The target is the DUF2067 domain-containing protein from Ignisphaera aggregans, possibly a single domain of it: MCRLHVYTGEISLVSDKNIYIERVFSYNCSNPTICLDLLEKIDEELPLEAELIAEFRHNKLVFRVIGLEPKVQASIVRIREYIESYMNTKRLNPQKGIKADELAKIVRKTIPMDVLAEVLRYSLKVNPRVYHSTLYVDLDLDTVIEYARHIAQVMERISHEDYPYGLKKLLLASSSLFNTNISELLNVLKDRNIISEDLELKMPWQDALKVLVEYLSEYGGFS

The starting design is a 64-residue minibinder: RKRIEIELSLPGNNKDFDKLKKIVEEFLEKNRKKESLKEFVKRLIKTLGFAGAPQTELVVKIIR

In silico complex, binder last:
């Protein structure tokens, strides 16, 4: 495991000895691009009269607010209001979802919604559901479109190969998740006894994907 | 004064480690004002691929 820690500045603290408190709250946020954009915008655009330590970790934003109690409480309200305003412009309605045909018009290619769901599940640690060709997921629309476009590109690379249906879905999902070539994926799938030498899938493709993701997470992916 | 701490945890044999290290160093040391956190994380994801995201832990802390 490799870690990088670097500093860009110092914080100067001014302390009042009366009624100095600390309050911590968190907000679920799965897409690092959205989360870090939000974190940076709070830092740059939201003046606070309390000290702030803000952190993105494990699909959460965590806010530690420190200062005089009235200032801390006002700052928490301001942060929460900013987050909700930001997210309201980006979030899919989880009750409405996005239909496959609507997404296909945006991406200009029909992609398998079950593949998109599984790619989102393992990449962003979310719980998507597909029901009647509609995707339901707690993500912003731009993120879903980004992933759909990526899957469409992977489809172009494998579309001319004559793989069995289940294996084709497995390869599409795993190639979208793992930036590696089909030959390496097929070798791993054979070595792990997920497919036969005749390219026969030995389990449903979603189960095979789970096994593959768990294996590659344990062994640090392809090298 | 503001402080940004970045922790990036990778599998031990990731072939892109040197590229990822350079991306973090460039963001923090030379071009901080020219690159947003959003742009920084997009460069990381582009290098890792979507496959790398499940195996990578990114922690960003802003001390304000």
């Amino acid at each position: 495991m490799c870690r990088l820690h670097v500093y860009t500045g110092e914080i100067s603290l001014v302390s009042d000895k009366n009624i100095y408190i600390e309050r911590v709250f968190s907000y679920n946020c799965s897409n690092p691009t959205i989360c870090l954009d939000l974190l940076e915008k709070i830092d740059e655009e939201l003046p606070l009269e309390a000290e702030l330590i803000a952190e993105f970790r494990h699909n959460k934003l965590v806010f530690r607010v420190i200062g005089l109690e009235p200032k801390v409480q006002a700052s928490i309200v301001r942060i929460r209001e900013y987050i909700e305003s930001y997210m309201n412009t980006k979030r899919l309605n989880p009750q409405k979802g996005i239909k496959a045909d609507e997404l296909a018009k945006i991406v200009r290619k029909t992609i398998p919604m079950d593949v998109l769901a599984e790619v989102l599940r393992y990449s962003l640690k979310v719980n998507p559901r597909v029901y009647h060709s509609t995707l339901y997921v707690d993500l912003d629309l731009d993120t879903v479109i980004e992933y759909a476009r990526h899957i469409a590109q992977v489809m172009e690379r494998i579309s001319h190969e004559d793989y069995p249906y289940g294996l084709k879905k497995l390869l599409l999902a795993s190639s979208s998740l793992f930036n590696t070539n089909i030959s390496e994926l097929l070798n791993v799938l054979k070595d792990r006894n997920i497919i036969s030498e005749d390219l026969e899938l030995k389990m449903p493709w979603q189960d095979a994907l789970k096994v593959l993701v768990e294996y590659l997470s344990e062994y640090g992916g392809f090298s | 004064r503001k402080r940004i701490e970045i922790e990036l945890s990778l599998p031990g044999n990731n072939k892109d480690f040197d590229k990822l290290k350079k991306i973090v160093e460039e963001f923090l040391e030379k071009n901080r004002k020219k690159e947003s956190l959003k742009e920084f994380v997009k460069r990381l994801i582009k290098t890792l691929g979507f496959a790398g995201a499940p195996q990578t832990e990114l922690v960003v802390k802003i001390i304000r």

The site combines an exposed strand edge with neighbouring helices. The binder's second strand pairs with the target's backbone at L52, A54 and F56, while its second helix lies along the target helix bearing T33, L36 and E40. Its third helix reaches target S123, Y147, H150 and L177, and its first strand and helix touch the target's N-terminal residues. All structures and binding effects here are predictions, as none of these binders has been made or assayed. Mutations are always in the binder.

The first round changes A to G at position 51 and K to R at position 61, and predicted binding is stronger. Binder G51 keeps its backbone hydrogen bond to target L177 but gives up alanine's packing against L177 and F178. On the second strand, R61 still lies against target I53 and E55 and now forms a salt bridge with E55, despite the nearby positive charge of target R57. The bridge may help, although the binder also shifts position. This variant becomes the current lead.

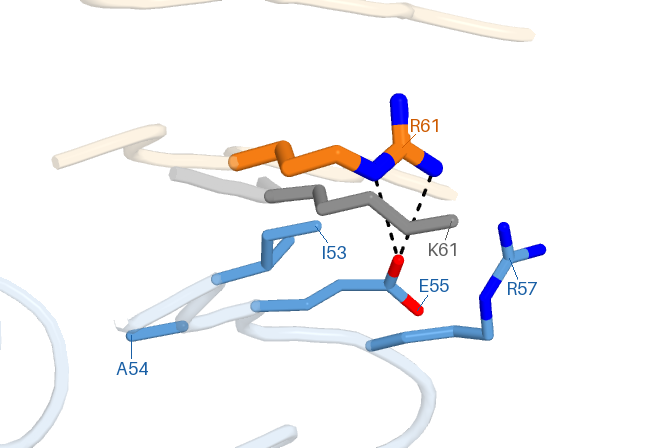
K to R at position 61 beside target I53, E55 and R57, with the old side chain gray, the new one orange and target residues blue. Only one of the repeated predictions is pictured each time, with dashes for its possible hydrogen bonds; the text follows the consensus of the predictions, so the two can differ.

Next come L to F at position 48 and F to H at position 50, and computed binding falls sharply. Binder L48 has no consistent contact, but F50 rests against target Y147 and H150 and hydrogen bonds through its backbone to S123. The more polar histidine may suit that aromatic patch poorly. The variant cannot be placed reliably, so its contacts are unknown.

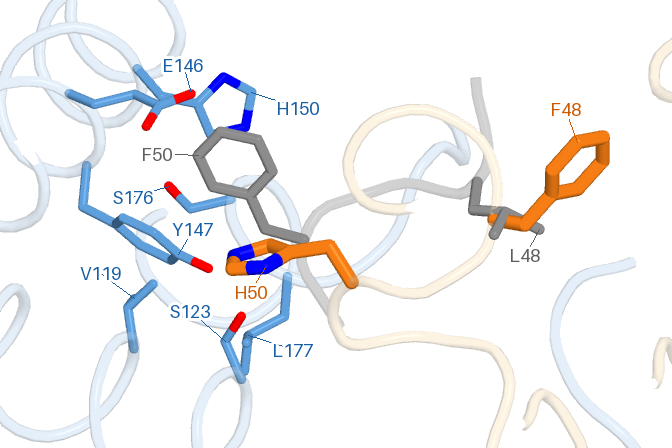
F to H at position 50 and L to F at position 48, overlaid on the earlier pose near target S123, Y147 and H150.

With I to V at position 45 and L to R at position 48, the design is a much poorer predicted binder. Binder I45 only grazes target T33, and neither new side chain holds a contact. The binder moves, however, and its F50 loses target S123, Y147 and H150. Mutations in the second helix may thus disturb an interaction made elsewhere.

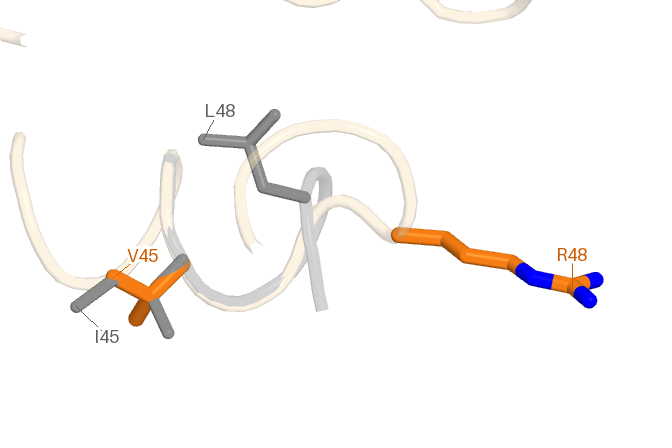
L to R at position 48 and I to V at position 45, with the old binder overlaid on the new pose and no target residue close enough to draw.

Changing S to E at position 36 and F to A at position 50 is predicted to weaken binding greatly. Binder S36 lies at the fringe of target E40, where another negative charge could be unwelcome, and alanine removes the ring that meets target Y147 and H150. Again no dependable pose emerges. Both replacements of F50 point to a need for its ring, though neither comes alone.

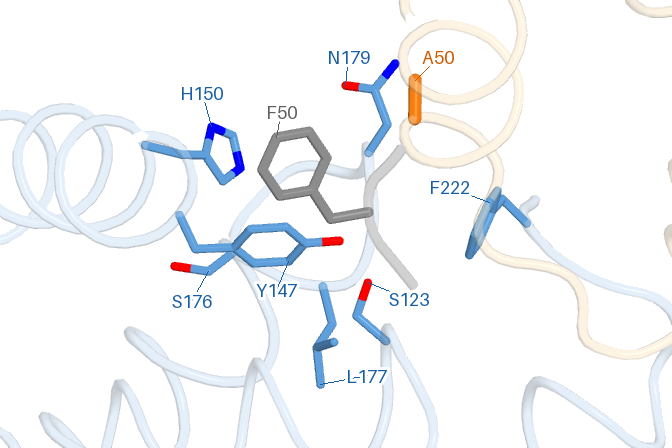
F to A at position 50, overlaid on the earlier pose near target Y147, H150 and L177.

Round five takes V to A at position 41 and A to L at position 53, and computed binding goes up. Binder V41 presses on target P32, T33 and L36, which alanine merely brushes. Meanwhile L53 reaches target P32 from the third helix, offering a nonpolar partner for the proline ring. Binder P54 gains packing on target S123, and Q55 packs and hydrogen bonds with target S217. Moving the bulk may seat this helix better. Both mutations join the current lead.

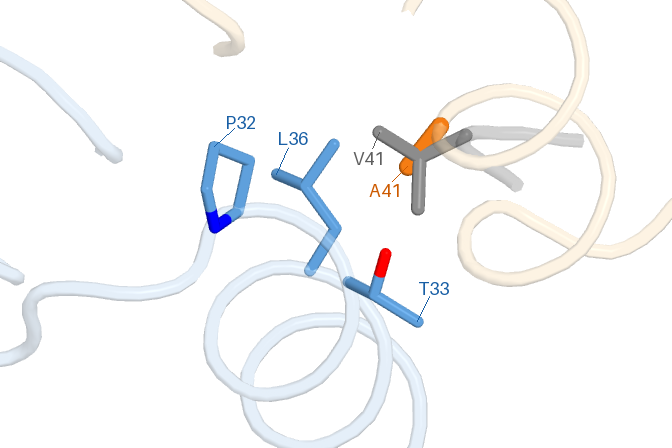
V to A at position 41, beside target P32, T33 and L36.

Predicted binding is far weaker after G to Q at position 52 and P to Q at position 54. Binder P54 lies against target S123 and K125, with a backbone hydrogen bond to K125, whereas Q54 bonds to the backbone of target S30. Position 52 trades a faint contact with target L177 for one with N179. In the altered pose, binder F50 loses its bond to target S123, suggesting that the compact original residues fit this helix better.

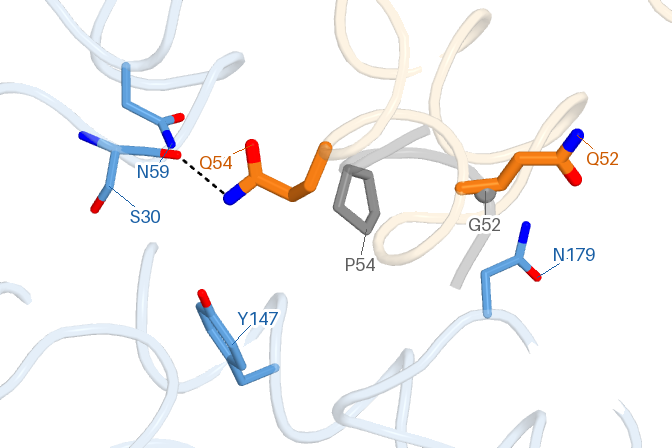
P to Q at position 54 and G to Q at position 52 near target S30, Y147 and N179, with the old binder overlaid on the new pose.

Substituting N to H at position 13 and N to L at position 14 leaves predicted binding essentially unchanged. Both loop asparagines skim the target around G220. Histidine settles against that glycine, leucine finds no lasting partner, and binder R64 loses its packing on target L52. The loop appears peripheral, and the current lead stays.

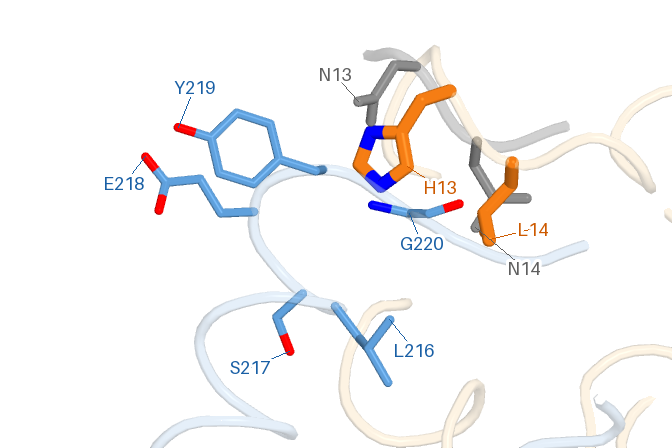
N to H at position 13 and N to L at position 14, near target E218, Y219 and G220.

Round eight introduces V to F at position 60 and R to F at position 64, giving a poorer predicted binder. Both positions keep their strand pairing. Binder F60 retains target L36 but loses L39, while F64 adds packing on target I42 but cannot supply arginine's hydrogen bond to the target's L46 backbone. Beside the acidic target D43, a positive hydrogen bond donor probably fits better than a ring.

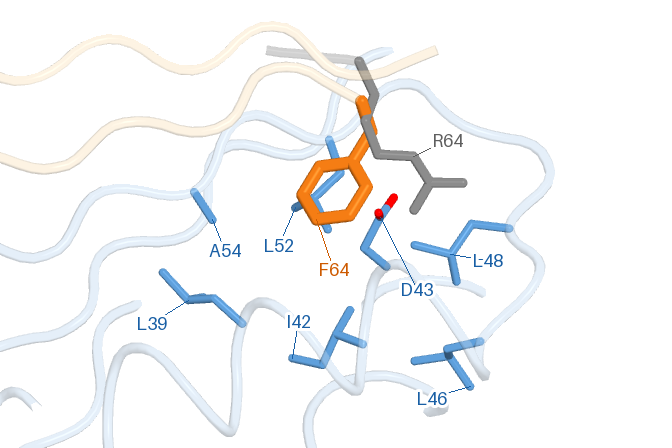
R to F at position 64, among target I42, D43, L46 and L52.

Computed binding goes down with G to S at position 51 and V to Y at position 59. Binder S51 adds a hydrogen bond to the target's L177 backbone and packs against L177 and F178. Y59 covers target E55 and R57, as valine does. Binder L53 loses target P32, which may matter, but the local contacts alone do not explain the decline.

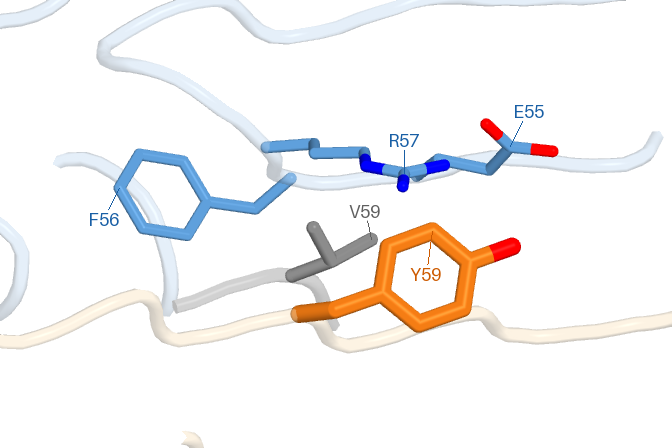
V to Y at position 59, beside target E55, F56 and R57.

Round ten pairs L to A at position 53 with L to I at position 58, and predicted binding is weaker. The branched I58 makes only slight contact with target F56, where leucine packs. Alanine no longer reaches target P32, and the contacts gained in round five with target S123 and S217 disappear. This supports a role for L53 in positioning the third helix, without isolating it.

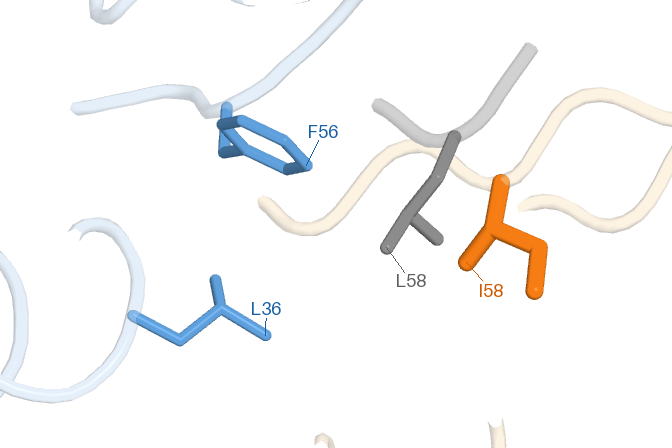
L to I at position 58, near target L36 and F56.

The combination of G to E at position 49 and I to L at position 62 is predicted to weaken binding severely. Binder L62 preserves the packing on target L39 and D43 and the backbone pairing with A54. E49 loses glycine's light touch on target L177 and N179, and the binder shifts, taking F50 away from target S123, Y147 and H150. The loop may need glycine's flexibility to present that ring.

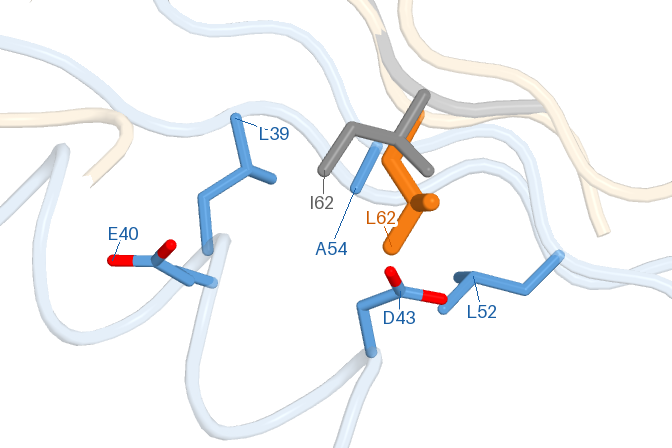
I to L at position 62, beside target L39, D43 and A54.

After N to G at position 31 and K to R at position 42, the design is a better predicted binder. Position 31 has no regular target contact in either form, and R42 lies on target T33 just as lysine does. The difference appears at binder R32, which now forms salt bridges with target E40 and D43. The neighbouring glycine may let the loop turn toward these acids. This variant is the new current lead.

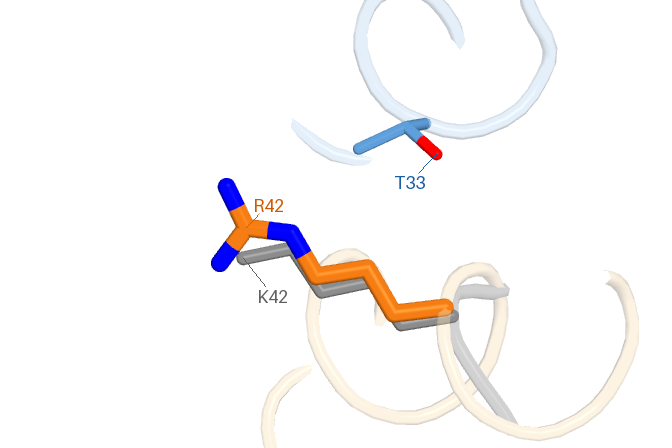
K to R at position 42, beside target T33.

Round thirteen makes R to M at position 32 and I to V at position 63, and computed binding drops. Methionine still rests on target E40 but has no charge to pair with E40 or D43. Binder V63 keeps the contact with target I53, while R64 loses a hydrogen bond to the target's I42 backbone. The missing salt bridges are the likeliest cause.

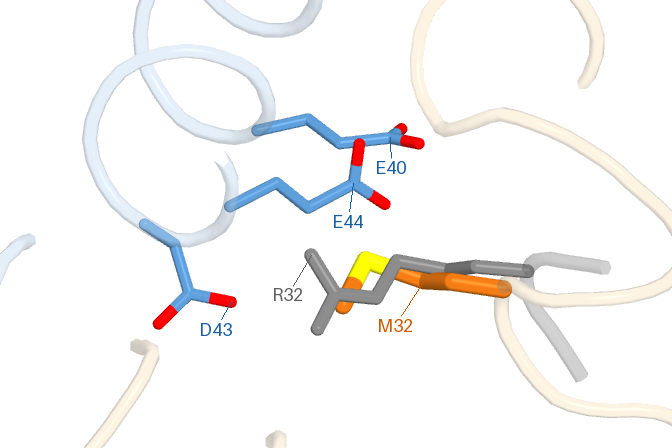
R to M at position 32, near target E40, D43 and E44.

Restoring two original residues, A to V at position 41 and R to K at position 61, yields a poorer predicted binder. Valine again spans target P32, T33 and L36, but lysine lacks the salt bridge to target E55, and binder F50 loses target L177. The result agrees with rounds one and five, though it cannot separate the two mutations.

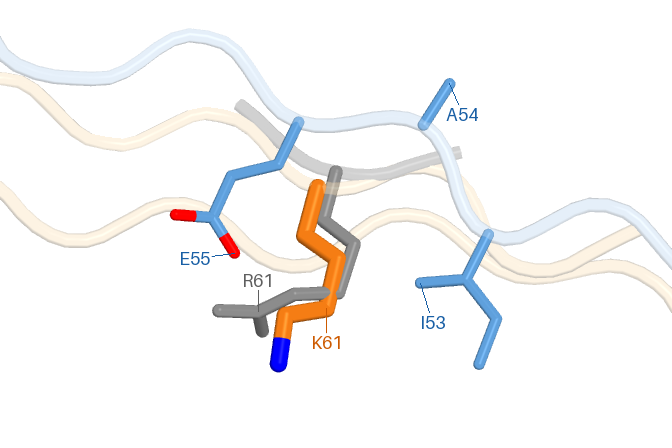
R to K at position 61, beside target I53, A54 and E55.

Predicted binding is much weaker with R to M at position 42 and L to I at position 58. Methionine leaves target T33 for E146, while I58 packs on target F56, which leucine only skims in the current lead. Binder P54 loses its packing on target S123, and R64 its packing on target D43. Since I58 accompanies a decline whether it loosens or tightens contact with F56, that contact is a poor explanation.

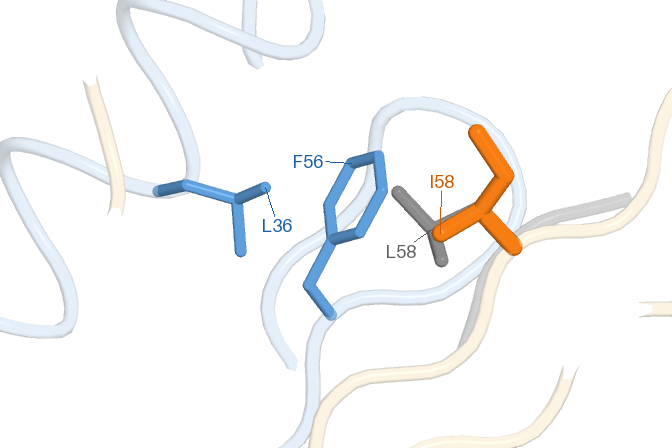
L to I at position 58, shown with target L36 and F56.

Round sixteen changes F to Y at position 40 and V to H at position 59, and computed binding goes down steeply. Binder Y40 loses phenylalanine's marginal contact with target L36, and H59 keeps target R57 but loses E55. The pose moves, and binder Q55 no longer hydrogen bonds to target S217. The added hydroxyl may disturb the binder's own packing, or histidine may suit the strand less well than valine.

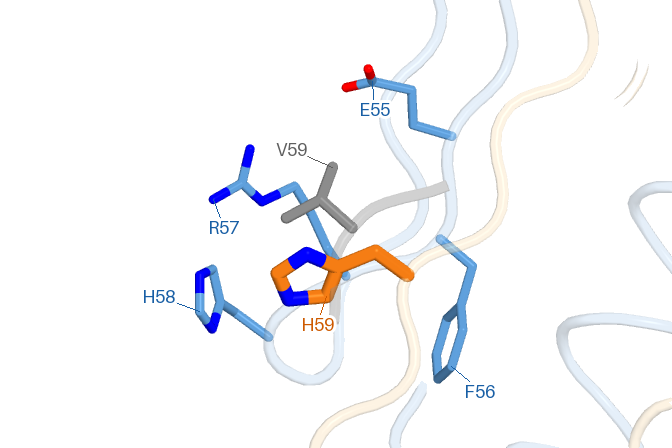
V to H at position 59, near target E55, R57 and H58.

The best design comes from round twelve and carries G31, A41, R42, G51, L53 and R61. It is a far better predicted binder than the start, with a confidently modelled interface: RKRIEIELSLPGNNKDFDKLKKIVEEFLEKGRKKESLKEFARRLIKTLGFGGLPQTELVVRIIR

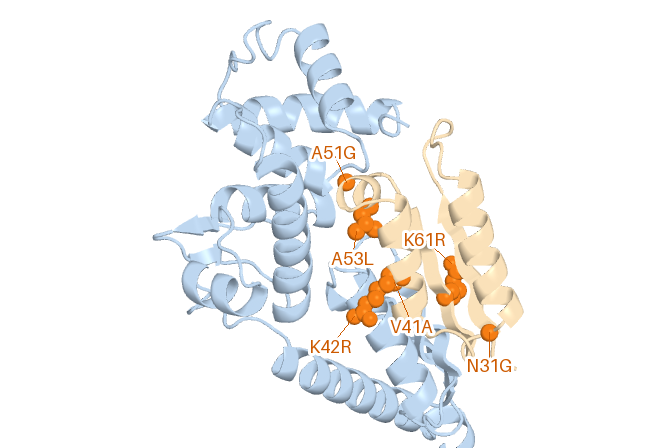
The final complex, with the target pale blue, the binder pale orange and side chains that differ from the start as orange spheres.

The predictions favor a binder that pairs positions 60, 62 and 64 with the backbone of target F56, A54 and L52. Aliphatic V60 and I62 cover target L36 and L39, and arginines meet the surrounding acids: binder R32 at target E40 and D43, R61 at E55, and R64 at D43. They also favor phenylalanine at position 50 against target Y147 and H150, leucine at 53 against target P32, and P54 and Q55 beside target S123 and S217. Small residues suit positions 31, 41, 49, 51 and 52, while R42 lies along target T33.

Because mutations come in pairs, these preferences are inferences. The modelled results argue against stripping charge from the arginines, placing rings at positions 59, 60 or 64, or using isoleucine at 58. Above all, they discourage replacing binder F50 or disturbing the residues around it, since losing its contacts repeatedly accompanies large falls in predicted binding.